A Minibinder on a Loop-Rich Face of a Raf Kinase Inhibitor-Like Protein

The surface covered here is a patch of loops gathered around a few strand residues on a bacterial YbhB/YbcL family Raf kinase inhibitor-like protein. The binder is a helical minibinder of 88 residues. Everything below, structures and effects alike, comes from computation; no experiment has checked any of it.

Target sequence: MKLTSRAFDDRGQIPARYTRDGENVAPPLAWEDVPDGTAELAVVFECTTPTAQPPFTQWLLYGIDPTRRELPEGLGHKRDPDEPPEALHGTNSMGNVGYDGPLGSTGKRVSYVFRLLALDQPLGLEAAVHRDAFDESTRGHILAEAELGCTYDRPPV
Starting binder sequence: MSERERRRALEIDRQAEIVARIFREAGIEISDDFIQAIVLAFRAGNEENIRTLLRAVFKSLLKEGKVSPENMERELREMFERIMRELR

Predicted starting complex, target first:
Amino acid sequence: MKLTSRAFDDRGQIPARYTRDGENVAPPLAWEDVPDGTAELAVVFECTTPTAQPPFTQWLLYGIDPTRRELPEGLGHKRDPDEPPEALHGTNSMGNVGYDGPLGSTGKRVSYVFRLLALDQPLGLEAAVHRDAFDESTRGHILAEAELGCTYDRPPV
Amino acid sequence: MSERERRRALEIDRQAEIVARIFREAGIEISDDFIQAIVLAFRAGNEENIRTLLRAVFKSLLKEGKVSPENMERELREMFERIMRELR
């Protein structure tokens, strides 16, 4: 399974548009090679500088139809996204339902990862769940993961 | 970028360094965006959001056995008060 974006290269700098310094909306995502037996797709976006517990989670999106191969750019703070209409947003670490992009730091490159999860059964979750409930629901049900890394360093003043 | 915007960015960076040091001295590892989220909540005057962020950290520490249940609320309050004092 492979996860990409048309907006940036893997482990490349994410455009400021998709950060809190810009429009604070999700970048476009695309993927391929979804395993047979996938019943649901989910996306997690989190800070990895460093990877720590609890994870700082920017975005949880789940309930995605397994036949989809892309997400549009522009998803933000909505409980139920307009596209894909079947999907639901969880609660991110900022306390918002939906996407909150990189906060970043001036003069320091902060790293993040998008994860695409292929799940062997529907999660059955409601909207607005927190990361710990999401993680518990996925345990033992992940058929495949794909990662797309990015970085952000806030422009110097 | 205006002079006001430059001063604000520099102050945010200074505040983030203070918060990072507080967590480092406590032996607690957290992500950089956690530090930034605390600074933004402080600048917005949103003390409850700071407490919510700290509860997430201390709940994880409790699960890992790094803080005792009987001490958790006291240690959380002490860290909150230290953050508020040092960012002012």

The target's patch is largely nonpolar. Pro50, Pro54, Pro55 and Phe56 lie in its loops, Cys47, Val110 and Tyr112 in its strands, and Val157 near its C-terminus. Polar groups sit among them: the side chains of Gln58, Thr106 and Lys108, and exposed backbone at Pro50, Leu103 and Gly104. In the starting model, the binder's helix 1 lays Arg6, Ala9 and Leu10 against target Val157, while its Asp13 hydrogen-bonds to target Thr106. Helix 2 supplies the center: Asp32 forms a salt bridge with target Lys108, Asp33 hydrogen-bonds to target Gln58 and Tyr112, and Phe34 meets target Pro54 and Phe56. Each step below changes one or two binder residues in the incumbent, the best design so far.

The first step makes two substitutions in helix 2, Asp32→Lys and Phe34→Leu. The pair is predicted to be strongly deleterious, and the starting design remains the incumbent. Asp32 had paired with target Lys108, and Phe34 had rested on target Pro54 and Phe56. The model gives no dependable placement for the new side chains, so their contacts cannot be described. A likely factor is charge, since a lysine at 32 would repel target Lys108 instead of pairing with it, but the share of each substitution is unknown.

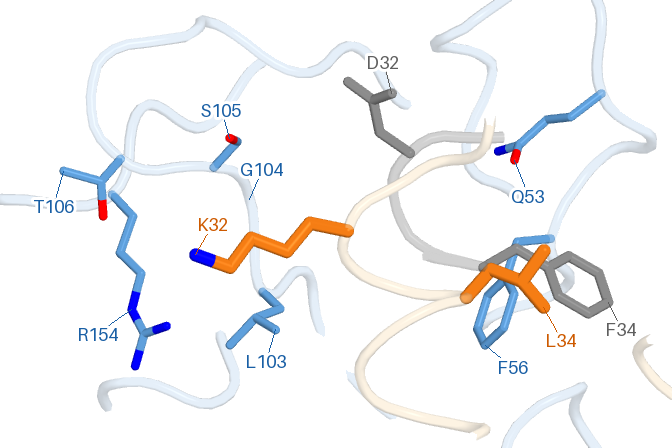
Binder substitutions Asp32→Lys and Phe34→Leu, old side chains gray and new ones orange, near target residues in blue that include Phe56, Leu103 and Thr106. Here and below, any dashes link polar atoms that lie close in one sampled model; the text follows the consensus of the predictions, so the two can differ.

The second step substitutes Gln36→Leu, also in helix 2. The variant comes out behind in the prediction, so the incumbent stands. Gln36 had touched target Leu103 and Gly104; Leu36 keeps only Leu103. Elsewhere, binder Asn49 gains a hydrogen bond to the backbone of target Met94. Leucine gives up glutamine's polar end, yet these modest changes do not clearly explain the loss.

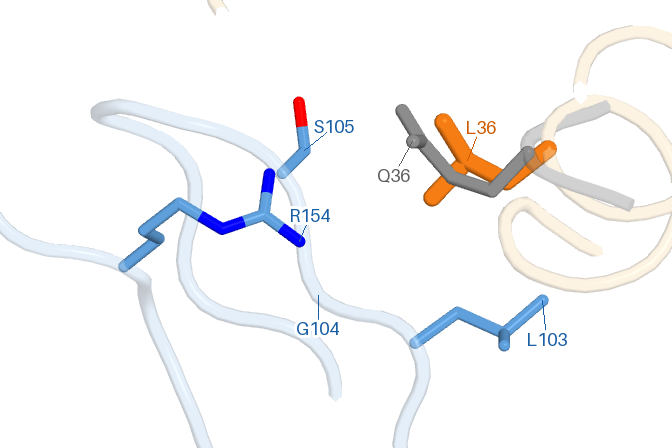
Binder substitution Gln36→Leu beside target Leu103 and Gly104.

The third step substitutes Ala56→Trp in helix 3. It is predicted to be neutral, and the incumbent is kept. Ala56 only grazed target Pro54, whereas Trp56 reaches target His130 and Asp132. The large ring finds new neighbors, but apparently not ones that add anything the model values.

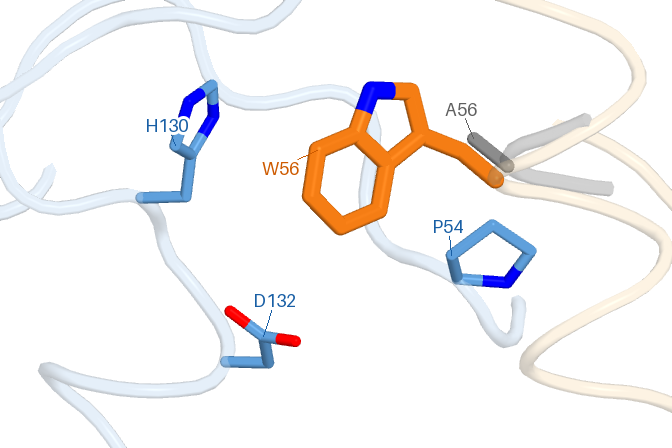
Binder substitution Ala56→Trp, with target Pro54, His130 and Asp132.

The fourth step substitutes Ser31→Tyr, in the loop just before helix 2. By the model, the result is far less likely to bind, and it is set aside. Ser31 had touched target Cys47 and hydrogen-bonded to the backbone of target Pro50. Tyr31 loses that bond but spreads over target Cys47, Pro50, Gln53 and Phe56. Meanwhile binder Asp32 trades its backbone pairing with target Thr49 for contact with target Ser105, and binder Arg6 and Glu29 lose their contacts with target Val157 and Pro50. The bulk of tyrosine probably disturbs its surroundings more than its own contacts repay.

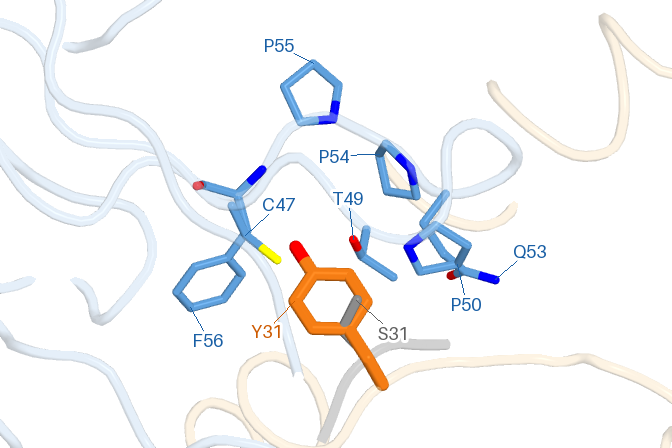
Binder substitution Ser31→Tyr, the old binder laid onto the new pose, with target Cys47, Pro50, Gln53 and Phe56.

The fifth step returns to the same loop position with Ser31→Pro. This one is predicted to be beneficial and becomes the new incumbent. The serine's hydrogen bond to the backbone of target Pro50 is gone, but Pro31 keeps target Cys47 and adds target Ala52, Pro55 and Phe56. Binder Phe34 also gains contact with target Pro55. A compact, nonpolar side chain seems to suit this mostly nonpolar corner.

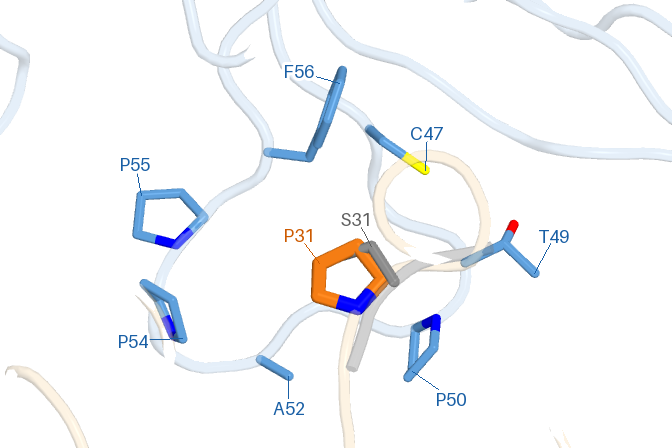
Binder substitution Ser31→Pro, with target Cys47, Ala52, Pro55 and Phe56.

The sixth step combines Ile30→Val, in the loop, with Ala41→Leu, in helix 2. Together they are more likely to bind, by the model, and both are carried forward. Residue 30 makes only marginal contact with the target before and after. Residue 41 changes more: Ala41 had no steady target contact, while Leu41 rests on target Met94. Nearby, binder Asn49 hydrogen-bonds to the backbone of Met94 and binder Leu53 meets target Ser93, although Pro31 and Phe34 both lose target Pro55. A nonpolar leucine beside methionine is a plausible source of the gain, but the two substitutions were not separated.

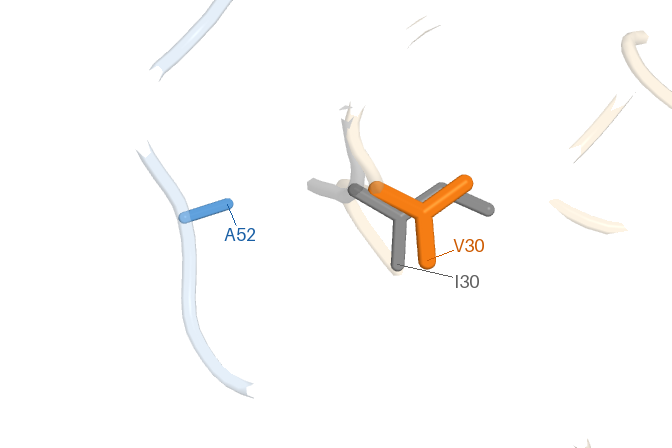
Binder substitution Ile30→Val, near target Ala52.

The seventh step substitutes Val57→Tyr in helix 3. It is predicted to destabilize the complex, so the incumbent is unchanged. Both side chains rest on target Pro54. Around them, binder Leu53 gains target Phe56 while binder Ala56 loses Pro54. Tyrosine's extra size brings residue 57 no new partner on the target, which may be why it does not pay.

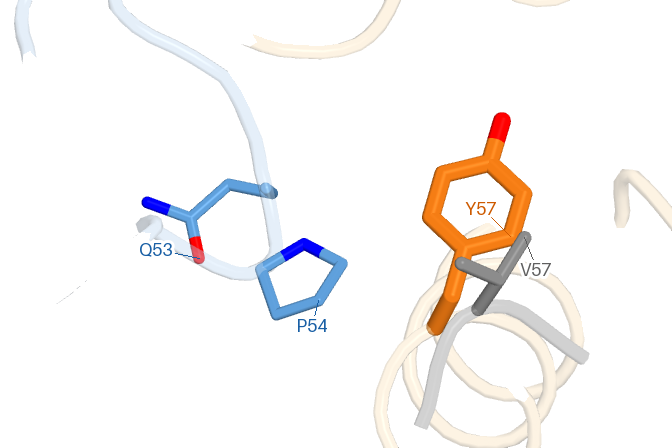
Binder substitution Val57→Tyr, with target Gln53 and Pro54.

The eighth step pairs Leu10→Ala in helix 1 with Phe34→Trp in helix 2. The double variant comes out behind in the prediction and is not kept. Ala10 is too short to hold leucine's contact with target Val157. Trp34, by contrast, gains contacts: where Phe34 met target Phe56, it also touches Pro54, Pro55 and Ser93 and hydrogen-bonds to the backbone of Pro54. Yet binder Asn49 loses its bond to Met94, and binder Leu53 its contact with Ser93. The loss of nonpolar contact at Val157 may contribute, but the pair cannot be untangled.

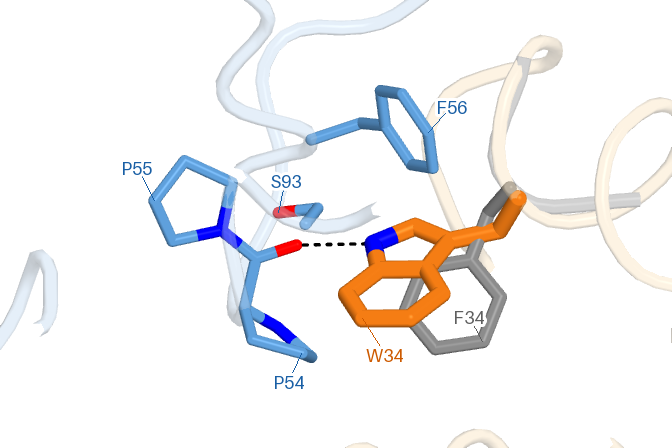
Binder substitution Phe34→Trp, with target Pro54, Pro55, Phe56 and Ser93.

The ninth step substitutes Met1→Phe at the start of the chain. The model sees essentially no difference, and the incumbent stays. Met1 had touched target Val157; Phe1 has no steady target contact. This suggests that the contact at the chain's end carries little weight.

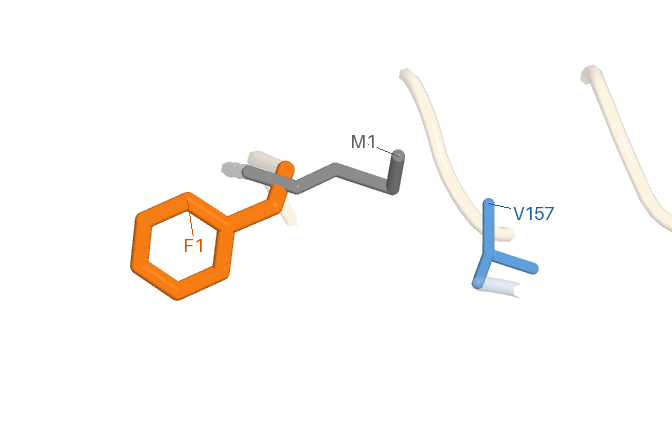
Binder substitution Met1→Phe, near target Val157.

The tenth step substitutes Ala56→Gly in helix 3. It too is predicted to be neutral, leaving the incumbent in place. Ala56 had rested on target Pro54, which Gly56 scarcely reaches, and binder Leu40 picks up target Arg20. The small side chain removed here seems to matter little to the interface.

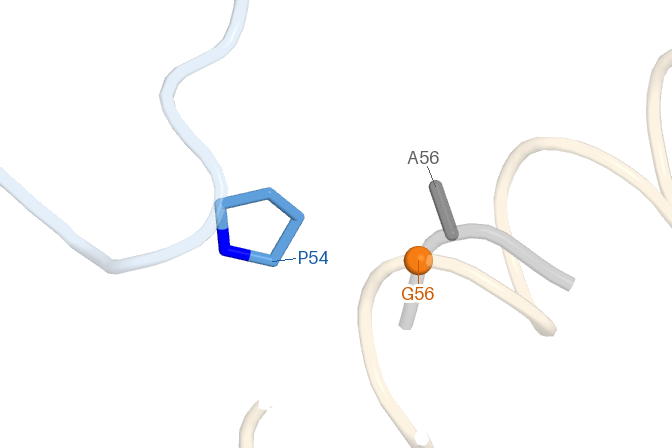
Binder substitution Ala56→Gly, near target Pro54.

The eleventh step substitutes Asp13→Phe in helix 1. It is predicted to be severely deleterious, and the incumbent holds. Asp13 had hydrogen-bonded to target Thr106; Phe13 has no steady target contact, and the whole binder sits differently. A nonpolar phenylalanine side chain cannot replace that hydrogen bond, which is one probable reason for the drop.

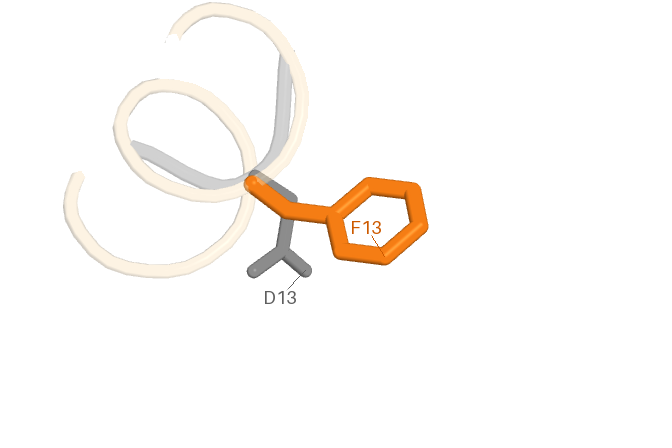
Binder substitution Asp13→Phe, the old binder laid onto the new pose, with no target residue close enough to be drawn.

The twelfth step combines Pro31→Trp in the loop with Val57→Met in helix 3. By the model, this pair is far less likely to bind, and neither change is retained. Trp31 covers much more of the target than Pro31 did, running from Cys47 through Thr51 to Phe56, and hydrogen-bonds to the backbone of Pro54. Met57, however, barely meets Pro54, and binder Glu29 and Gln36 lose their contacts with target Pro50 and Gly104. As with Tyr31, bulk in the loop may cost more than its contacts return, though Val57→Met could share the blame.

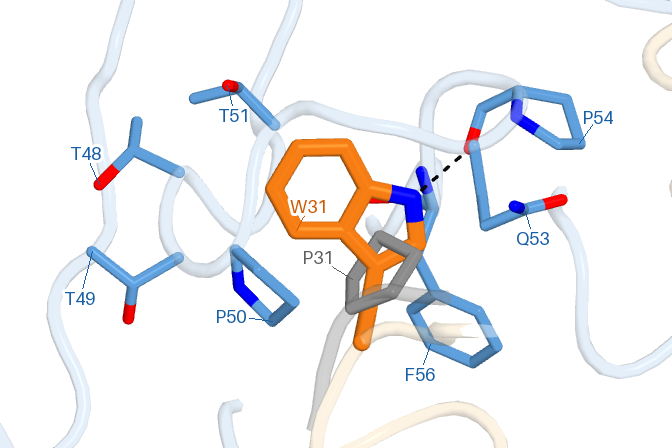
Binder substitution Pro31→Trp, with target residues from Thr48 to Phe56.

The thirteenth step makes Asp13→Arg in helix 1 and Ala56→Val in helix 3. The prediction puts the pair far behind, and the incumbent remains. Arg13 has no steady target contact, so the hydrogen bond to target Thr106 is lost, while Val56 touches target Ala52 as well as Pro54. The pose shifts: binder Glu29 forms a salt bridge with target Lys108, but binder Pro31 leaves target Cys47. Reversing the charge at 13 is a likely contributor, though the pair leaves this unproven.

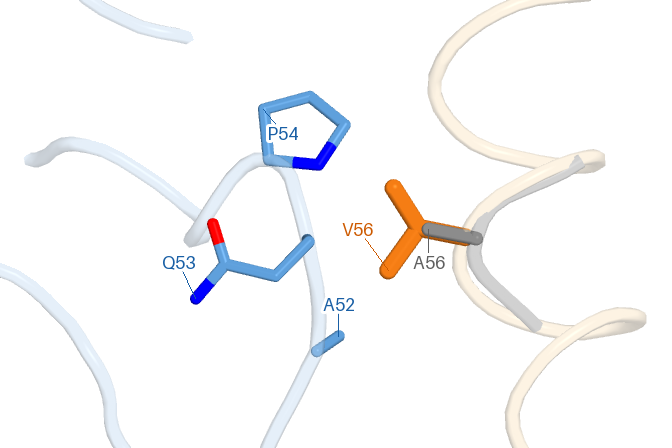
Binder substitution Ala56→Val, the old binder laid onto the new pose, with target Ala52, Gln53 and Pro54.

The fourteenth step substitutes Phe34→Tyr in helix 2. It is predicted to stabilize the complex and becomes the incumbent. Phe34 had touched target Phe56; Tyr34 keeps that contact, adds target Pro54 and Pro55, and hydrogen-bonds to the backbone of Pro55. Binder Glu29 and Pro31 also gain target Thr51, while Met1, Gln36 and Ala56 give up contacts with Val157, Gly104 and Pro54. Tyrosine keeps an aromatic ring and adds a polar hydroxyl, a combination that seems to fit here.

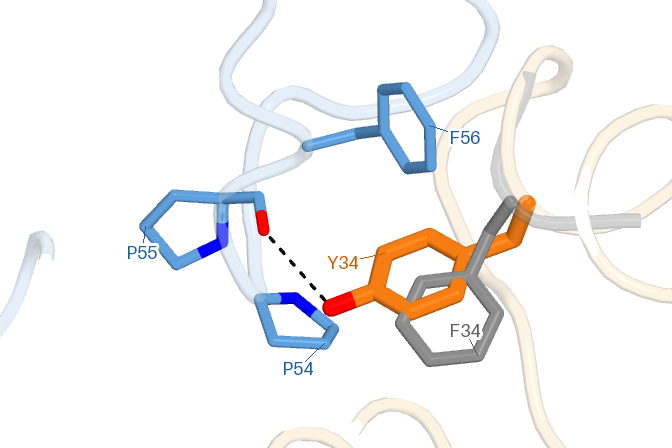
Binder substitution Phe34→Tyr, with target Pro54, Pro55 and Phe56.

The fifteenth step joins Leu10→Ile in helix 1 to Val30→Asp in the loop. The pair is less likely to bind, by the model, and the incumbent is kept. Ile10 only grazes target Val157. Asp30 gains a salt bridge with target Lys108, and its backbone hydrogen-bonds to target Thr51. But binder Arg6 loses Val157, and binder Asp13 loses Thr106. The added charge pairing evidently does not offset the rest, though the contacts cannot say which substitution costs more.

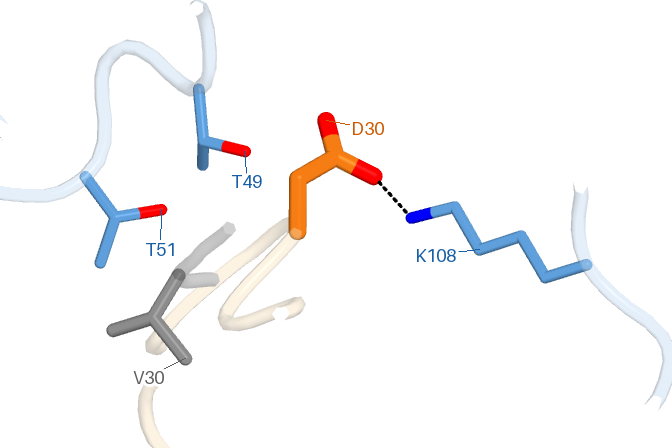
Binder substitution Val30→Asp, the old binder laid onto the new pose, with target Thr49, Thr51 and Lys108.

The best design overall is therefore the one from the fourteenth step, carrying Ile30→Val, Ser31→Pro, Phe34→Tyr and Ala41→Leu. It is predicted to be far more likely to bind than the starting design.

Final binder sequence: MSERERRRALEIDRQAEIVARIFREAGIEVPDDYIQAIVLLFRAGNEENIRTLLRAVFKSLLKEGKVSPENMERELREMFERIMRELR

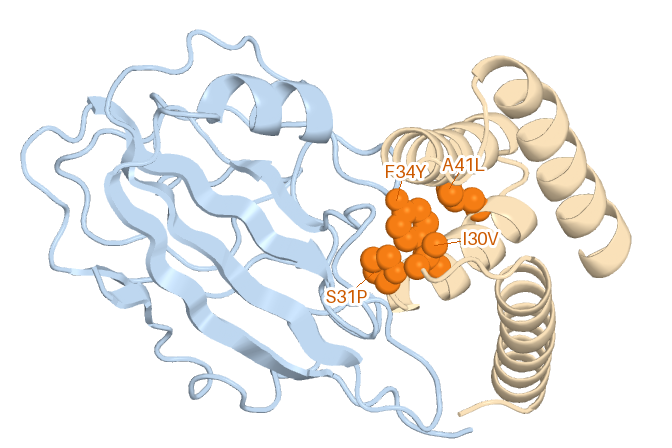
The whole final complex, target pale blue and binder pale orange, with the side chains that differ from the start as orange spheres.

What does this target want from a binder? The predictions favor a compact, nonpolar residue at 31, against target Cys47 and Phe56: proline improves on serine, while tyrosine, alone, and tryptophan, in a pair, fall far behind. At 34 they favor an aromatic ring with a polar group, and tyrosine is the clearest case, reaching target Pro54, Pro55 and Phe56. Leucine and tryptophan there were tried only alongside other changes, so their own effects remain open.

Acidic side chains belong where the target offers polar or positive partners. Asp13 serves target Thr106 and, in the final model, also forms a salt bridge with target Arg154; phenylalanine there is strongly disfavored, and arginine did badly in a pair. Asp32 faces Lys108, and its replacement by lysine also failed in a pair. Asp33, never varied, hydrogen-bonds to Gln58 and Tyr112. Acid is not welcome everywhere, however: the pair containing Asp30 lost ground despite its new salt bridge.

Around the edges, Leu10 is worth keeping against Val157, and Leu41 against Met94, though both were judged only in pairs. Gln36 is better left alone than made leucine, and Val57 than made tyrosine. Positions 1 and 56 tolerate the single changes tried. The broadest caution is that more contact is not the same as a better predicted interface: large side chains at 31 touched more of the target and still fared much worse.